# Nanobody substitutions against translation initiation factor 2 subunit beta

The target is translation initiation factor 2 subunit beta from Candidatus Lokiarchaeota.

Target sequence: MSEEEYTKLLDRAFEKIPEGFHETDRWKIPTARLEFEGKNTLIVNFKEIIENLKRDDKHFIKFILQEVGTAGGIKGNKAILKGKQKLSTIDRLIKNYCEKFVICETCLKPDTVIIKEGRSHLLVCHACGTRHPVKL

Starting nanobody, numbered sequentially: QVQLVEYGGGSVQAGGYLRLSCVASGSGADLFVAGWYRQAPGKERELVASIFISGRAHYADSVKGRFTISRDNAKNTVYLQMNSLKPEDTAVYYCAAVSVEDLGVVYWGQGTQVTVSS

Here is the predicted structure of the unmutated complex.
């Protein structure tokens, strides 16, 4: 497929997206819903959070657990954290995750991906082309 | 529906200082990230500094150590303190920001002129 044909396919797909297409919650920073199970905390909408962020679920939960300083993991569509955690703490950490691993600090847009290059990882912005080293 | 207005531009001698303000108003003025950009005549717009709602900041190499970006979230205002100004800092300075309510939209101010004389 030529570069021109590829570009036309992208343009056609983009044209099918309505102008001003905003699902009300699509680009809002997701917030957690918590339930408690004994002395543990469940993030019951964990899968939805991951789908909104478009990031690796294992990386995201590792970040949360390290920042809280507790054990836990993924449990189906939920995440489980040892101890009773506050909603405000989890929501703040979701925002911090977005700052470090989602938003391009150069153009301010969320059009980023994390790629592996050798032993290093990069946050690559598809809107401005900037590449930023990141620590996983 | 965020509106950004820049203040504090003007003329100053080399070695001087200026402080720019960017005031956000309207619905969604709670800013997740904001930045200062500049454009000199005949040149492309470039990032000067950006700052997240947490206070974490990033700087272009050309201004690191001389400029400081900061924010006052209670006033929905972002500042750029510019010290040790050089003639090459002469440009129109623009504020840009993204609201916590819509991460896909970057809002821009109209710009303020900064002129640094030799």

All structures and binding outcomes here are computed predictions, not assay measurements.

## Isoleucine in place of Val33, proline in place of Gly35

In the binder's CDR1, Val33 rests against target Leu108, which Gly35 only grazes. Together the substitutions probably impair binding severely. No reliable pose emerges, so contacts offer no explanation, and the starting sequence remains the parent.

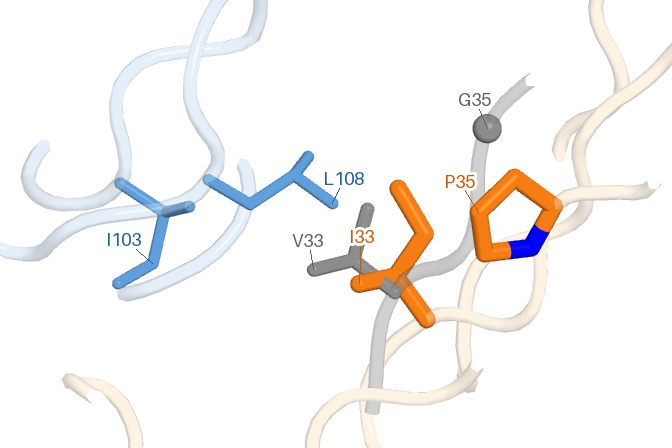
Isoleucine 33 and proline 35 with target Ile103 and Leu108, with old side chains gray, new ones orange and target residues blue. These views use one predicted model apiece and draw its polar contacts as dashes; the text goes by what most predictions agree on, which may be fewer bonds.

## Aspartate in place of Ile53, arginine in place of Gly104

Ile53 in CDR2 hardly reaches target Glu99, and Gly104 in CDR3 skims target Trp27 and Pro110. The predicted effect on affinity is beneficial, and both substitutions enter the parent sequence.

Asp53 forms a salt bridge with target Lys95. Arg104 lies against target Asp25 and Trp27 and hydrogen-bonds to the Asp25 backbone, despite the like charge of target Lys54 nearby. Either newly engaged position could account for the gain.

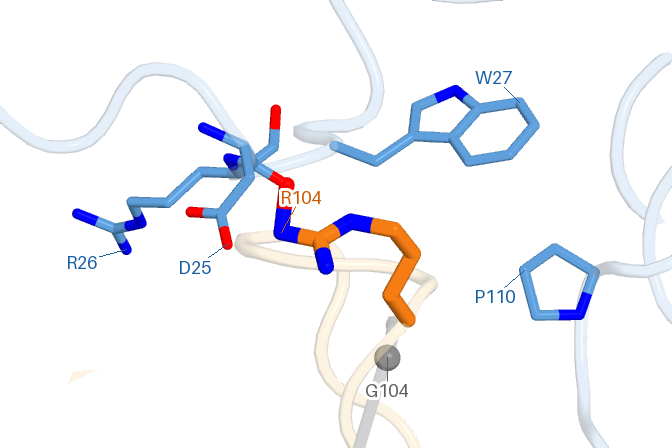
Arginine in place of Gly104, with target Asp25, Arg26, Trp27 and Pro110.

## Leucine in place of Phe32

Phe32 in CDR1 contacts target Ile29, Lys95, Cys98, Glu99 and Ile103. Relative to the parent sequence, leucine is likely beneficial for binding, and it is carried forward.

Leu32 keeps all these partners except Cys98, while binder Asp53 and Ser54 gain backbone hydrogen bonds to target Glu99. The smaller side chain may let CDR2 settle against the target helix.

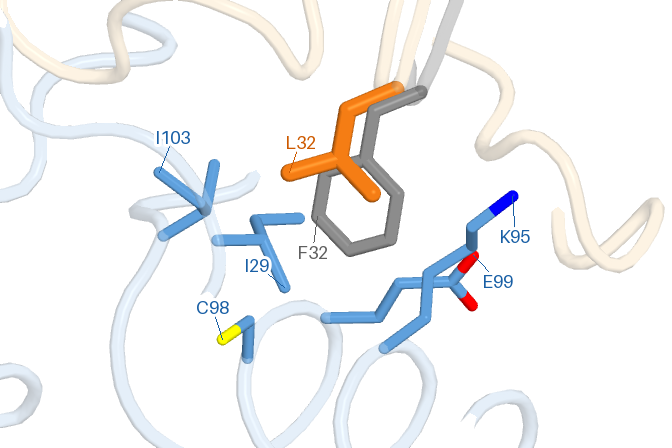
Leucine in place of Phe32, with target Ile29, Lys95, Cys98, Glu99 and Ile103.

## Phenylalanine in place of Val100

Val100 in CDR3 touches target Ile29 and shares a backbone hydrogen bond with it. Phenylalanine is expected to raise affinity and joins the parent sequence.

The hydrogen bond goes, but Phe100 spans target Ile29 and Lys95, while binder Leu32 gives up Lys95 and Glu99. The ring plausibly covers more nonpolar surface, including the lysine's hydrocarbon stem.

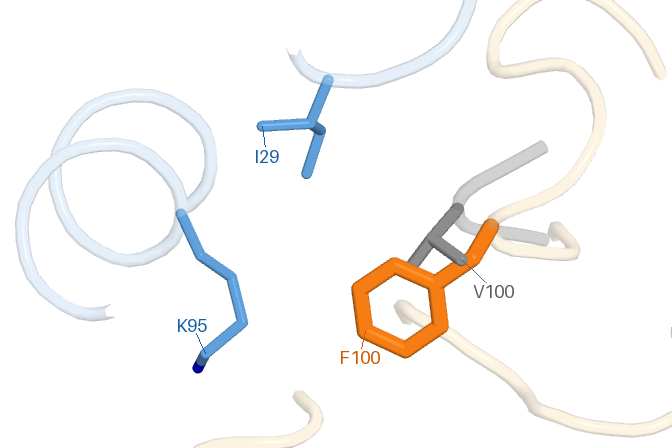
Phenylalanine in place of Val100, with target Ile29 and Lys95.

## Tryptophan in place of Leu32

Leu32 now sits against target Ile29 and Ile103. Computationally, the tryptophan variant binds far less favorably than the parent sequence, so leucine stays.

Trp32 also reaches target Lys95, Cys98 and Glu99, but binder Ser50 and Phe52 lose hold of target Glu105, and binder Leu47 leaves target Thr106. As with phenylalanine, bulk here seems to cost contacts elsewhere.

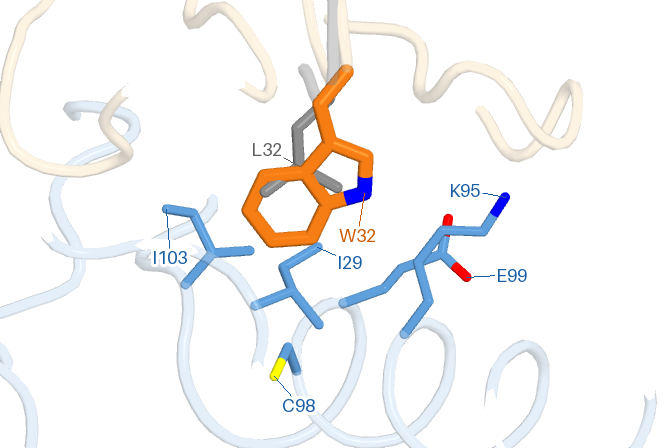
Tryptophan in place of Leu32, with target Ile29, Lys95, Cys98, Glu99 and Ile103.

## Lysine in place of His58

His58 in CDR2 leans on target Glu105 and hydrogen-bonds to it. Lysine probably makes little difference to binding and is not adopted.

Lys58 forms a salt bridge with Glu105 and a hydrogen bond to target Thr106. These may only repay the cost of desolvating and ordering a flexible, charged side chain.

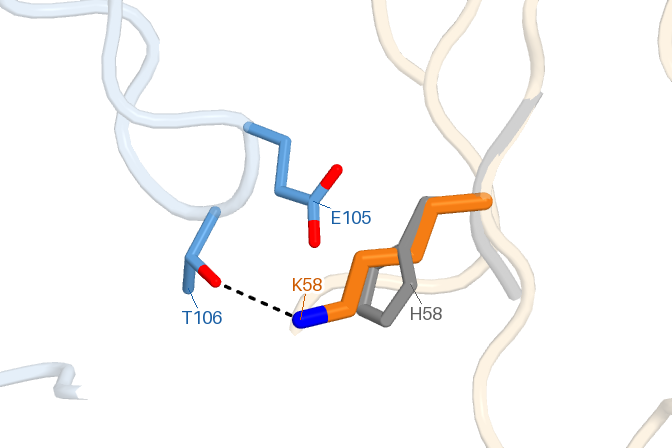
Lysine in place of His58, with target Glu105 and Thr106.

## Tyrosine in place of both Arg56 and Asp102

Arg56 in CDR2 touches target Lys100. Asp102 in CDR3 contacts target Arg26 and hydrogen-bonds to the backbone of target Trp27. The predicted effect on affinity is detrimental, and neither substitution is kept.

Tyr56 hydrogen-bonds to target Glu105, while Tyr102 meets target Phe21, Asp25 and Arg26, hydrogen-bonding to the last. Losing the Trp27 bond and the salt bridge from binder Glu101 to target Lys28 may outweigh these gains, though neither tyrosine can be singled out.

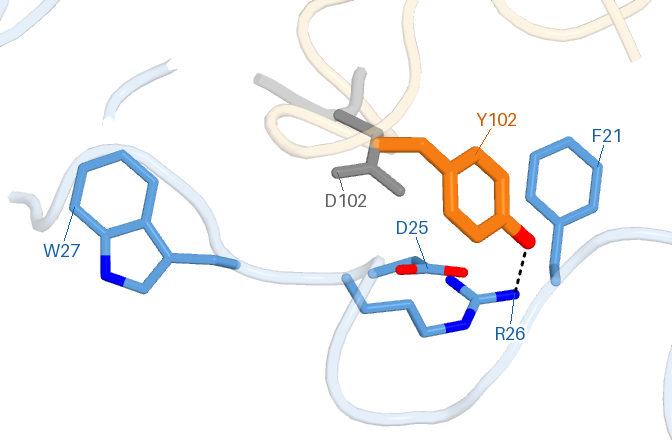
Tyrosine in place of Asp102, with target Phe21, Asp25, Arg26 and Trp27.

## Asparagine in place of His58

His58 provides both packing and a hydrogen bond to target Glu105. Asparagine is likely neutral for binding, and the parent sequence stands.

Asn58 retains only the packing. Together with the lysine variant, this suggests that the particular polar bond matters little.

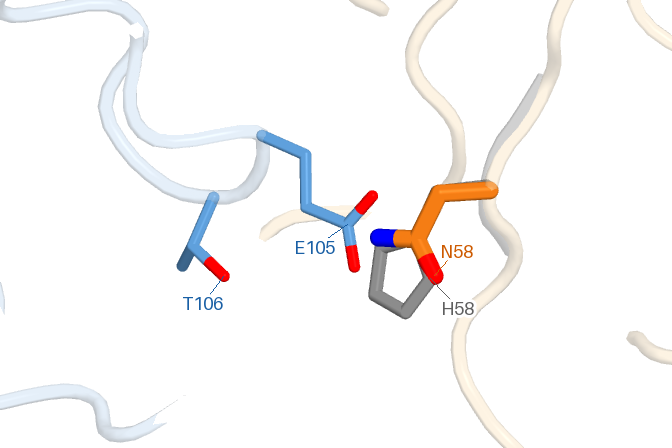
Asparagine in place of His58, with target Glu105 and Thr106.

## Tryptophan in place of Gly35

Gly35 makes marginal contact with target Leu108. Tryptophan is expected to lower affinity sharply and is dropped.

Trp35 presses against Leu108, but the binder adopts a different pose. The original arrangement probably has no room for an indole ring.

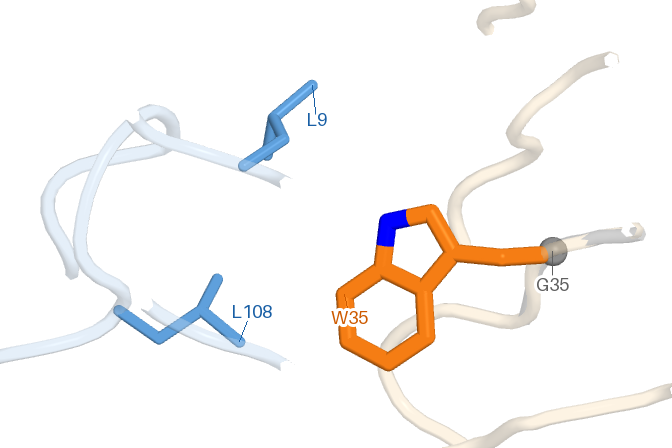
Tryptophan in place of Gly35, with target Leu9 and Leu108 and the old binder overlaid on the new pose.

## Tyrosine in place of Arg104

Arg104 hydrogen-bonds to the backbone of target Asp25 and rests on target Trp27. Computationally, the tyrosine variant binds comparably to the parent sequence, which keeps arginine.

Tyr104 lies against target Arg26, Trp27 and Pro110. Aromatic packing apparently compensates for the missing hydrogen bond.

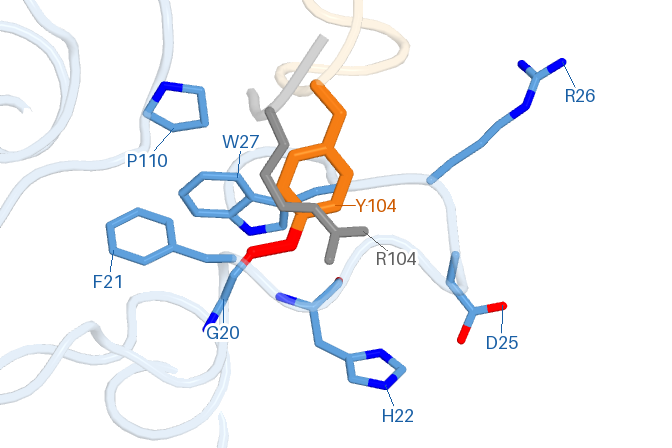
Tyrosine in place of Arg104, with target Gly20, Phe21, His22, Asp25, Arg26, Trp27 and Pro110.

## Phenylalanine in place of Val33, alanine in place of Gly35

Val33 packs against target Leu108, with Gly35 at the margin of that contact. The pair probably impairs binding greatly and is discarded.

In a different pose, Phe33 contacts target Leu10, Phe14 and Leu108, while Ala35 has no stable partner. Crowding around Leu108 could come from either substitution.

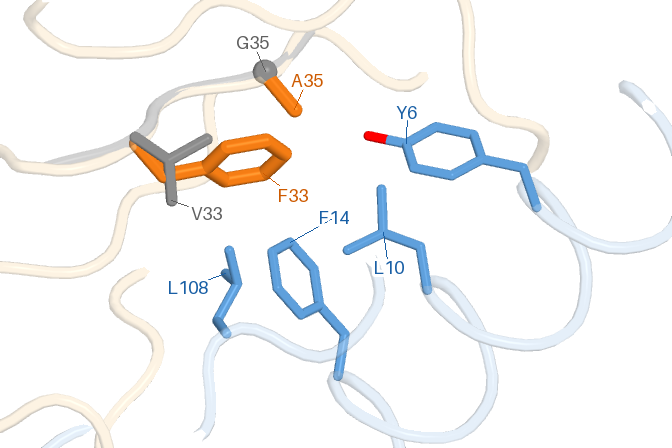
Phenylalanine 33 and alanine 35, with target Tyr6, Leu10, Phe14 and Leu108 and the old binder overlaid on the new pose.

## Phenylalanine in place of Asp53

Asp53 forms a salt bridge with target Lys95 and a backbone hydrogen bond to the like-charged target Glu99. The predicted effect on affinity is detrimental, so aspartate remains.

Phe53 keeps the backbone bond and lies along target Arg92, Lys95 and Asn96. The pose shifts, binder Asp30 takes over the salt bridge, and framework residues Tyr37 and Leu47 lose target Thr106. A small acid seems to hold the alignment better.

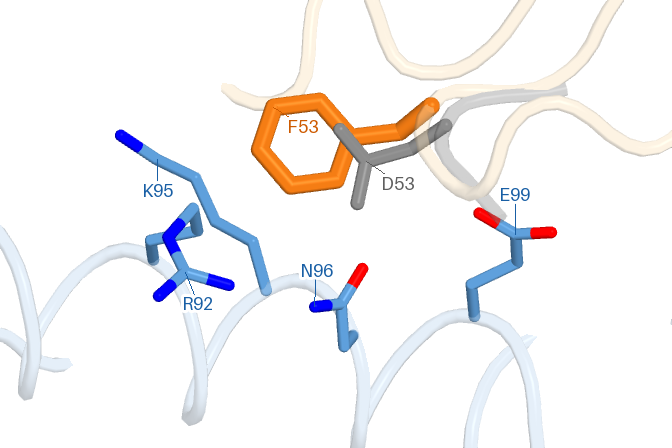
Phenylalanine in place of Asp53, with target Arg92, Lys95, Asn96 and Glu99 and the old binder overlaid on the new pose.

## Tryptophan in place of Ala96, methionine in place of Arg104

In CDR3, Ala96 brushes target Leu108 and Arg104 engages target Asp25 and Trp27. Relative to the parent sequence, the pair is likely very detrimental to binding, and neither is retained.

The binder docks differently, with Trp96 on target Leu9 and Met104 on target Ile17, Phe21 and Arg26. Since position 104 tolerates tyrosine, bulk near Leu108 is a plausible but unproven cause.

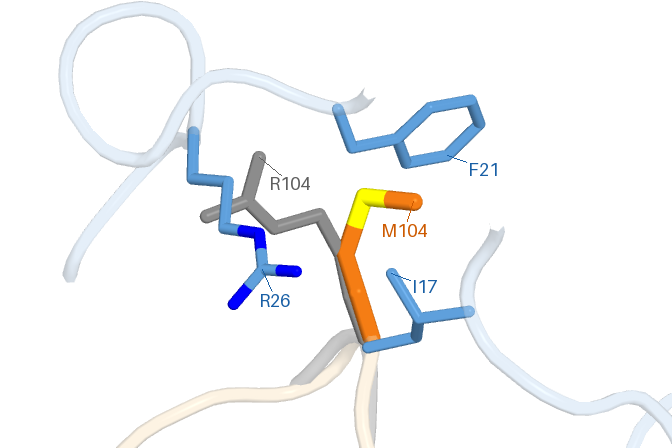
Methionine in place of Arg104, with target Ile17, Phe21 and Arg26 and the old binder overlaid on the new pose.

## Leucine in place of Phe52

Phe52 in CDR2 covers target Glu99, Ile103 and Glu105. Leucine is expected to lower affinity drastically and is not kept.

The prediction settles on no trustworthy pose. The flat ring may be needed to span these residues, but there are no new contacts to confirm this.

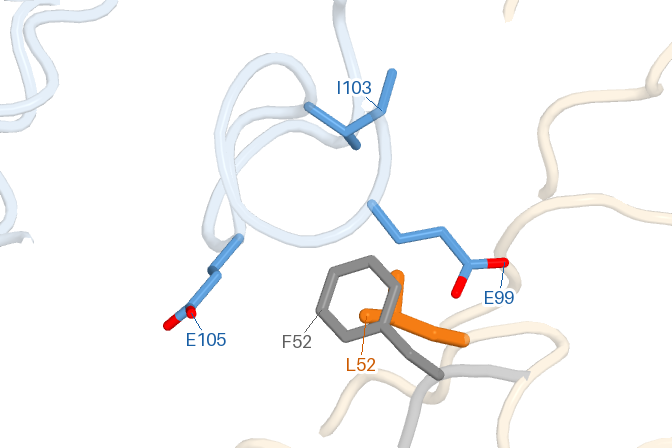
Leucine in place of Phe52, with target Glu99, Ile103 and Glu105.

## Aspartate in place of Glu101

Glu101 in CDR3 forms salt bridges with target Arg26 and Lys28. Computationally, the aspartate variant binds about as well as the parent sequence, which is left unchanged.

The shorter Asp101 scarcely reaches target Arg26, Trp27 or Lys28. Direct salt bridges appear dispensable here, though the retained charge may still help.

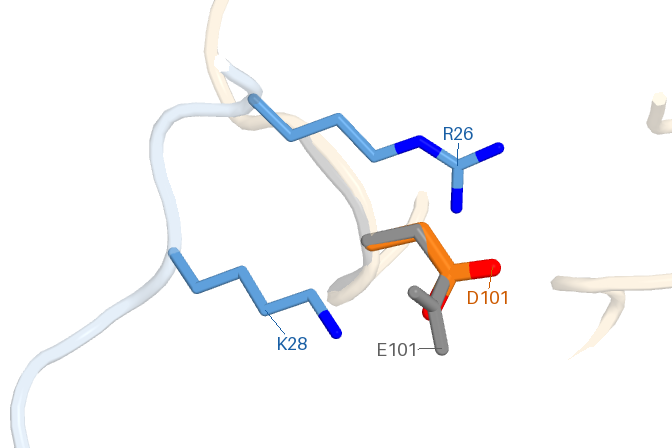
Aspartate in place of Glu101, with target Arg26 and Lys28.

## Aspartate in place of Gly35

Gly35 lies just within reach of target Leu108. Aspartate probably impairs binding severely, so glycine stays.

Asp35 pairs with target Arg12 in a different pose. Every variant replacing this glycine disrupts the predicted docking, which suggests that space is the main constraint.

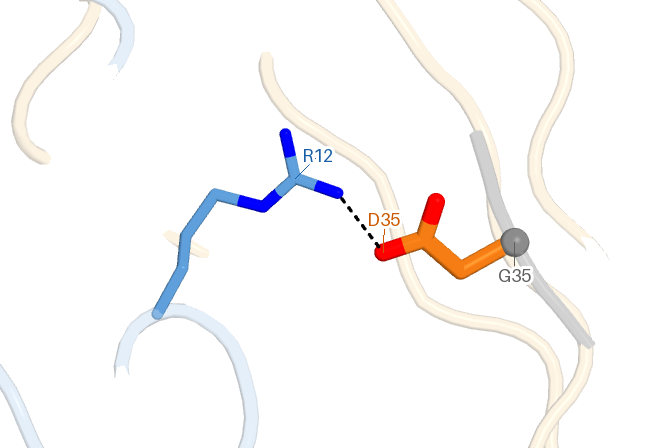
Aspartate in place of Gly35, with target Arg12 and the old binder overlaid on the new pose.

## What the predictions favor

The best design carries Leu32, Asp53, Phe100 and Arg104. It has a confidently modelled interface and is predicted to bind far better than the starting nanobody.

Final sequence: QVQLVEYGGGSVQAGGYLRLSCVASGSGADLLVAGWYRQAPGKERELVASIFDSGRAHYADSVKGRFTISRDNAKNTVYLQMNSLKPEDTAVYYCAAVSFEDLRVVYWGQGTQVTVSS

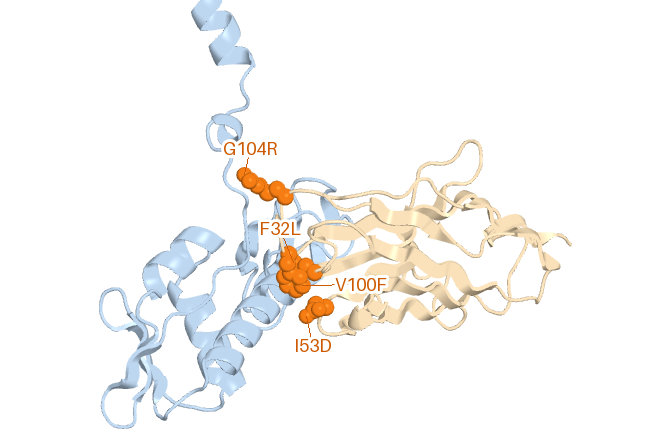
The final complex, with the target pale blue, the binder pale orange and side chains that differ from the start as orange spheres.

Around the target helix bearing Lys95 and Glu99, and the neighboring Ile29 and Ile103, the predictions favor a binder with leucine at 32, aromatic rings at 52 and 100, and a small acid at 53. Binder Tyr37, Leu47 and Ser50 hold the target loop at Glu105 and Thr106, while Val33 and Val98 rest on target Leu108.

Against the target loop from Asp25 to Ile29, binder Asp102 and Leu103 bond to the backbone, and position 104 accepts arginine or tyrosine. Position 58 tolerates several polar side chains, and 101 takes either acid.

The predictions argue against enlarging binder positions 32 or 53, removing the ring at 52, or replacing Gly35 and crowding target Leu108. Added local contacts tend not to pay when they displace the rest of the interface.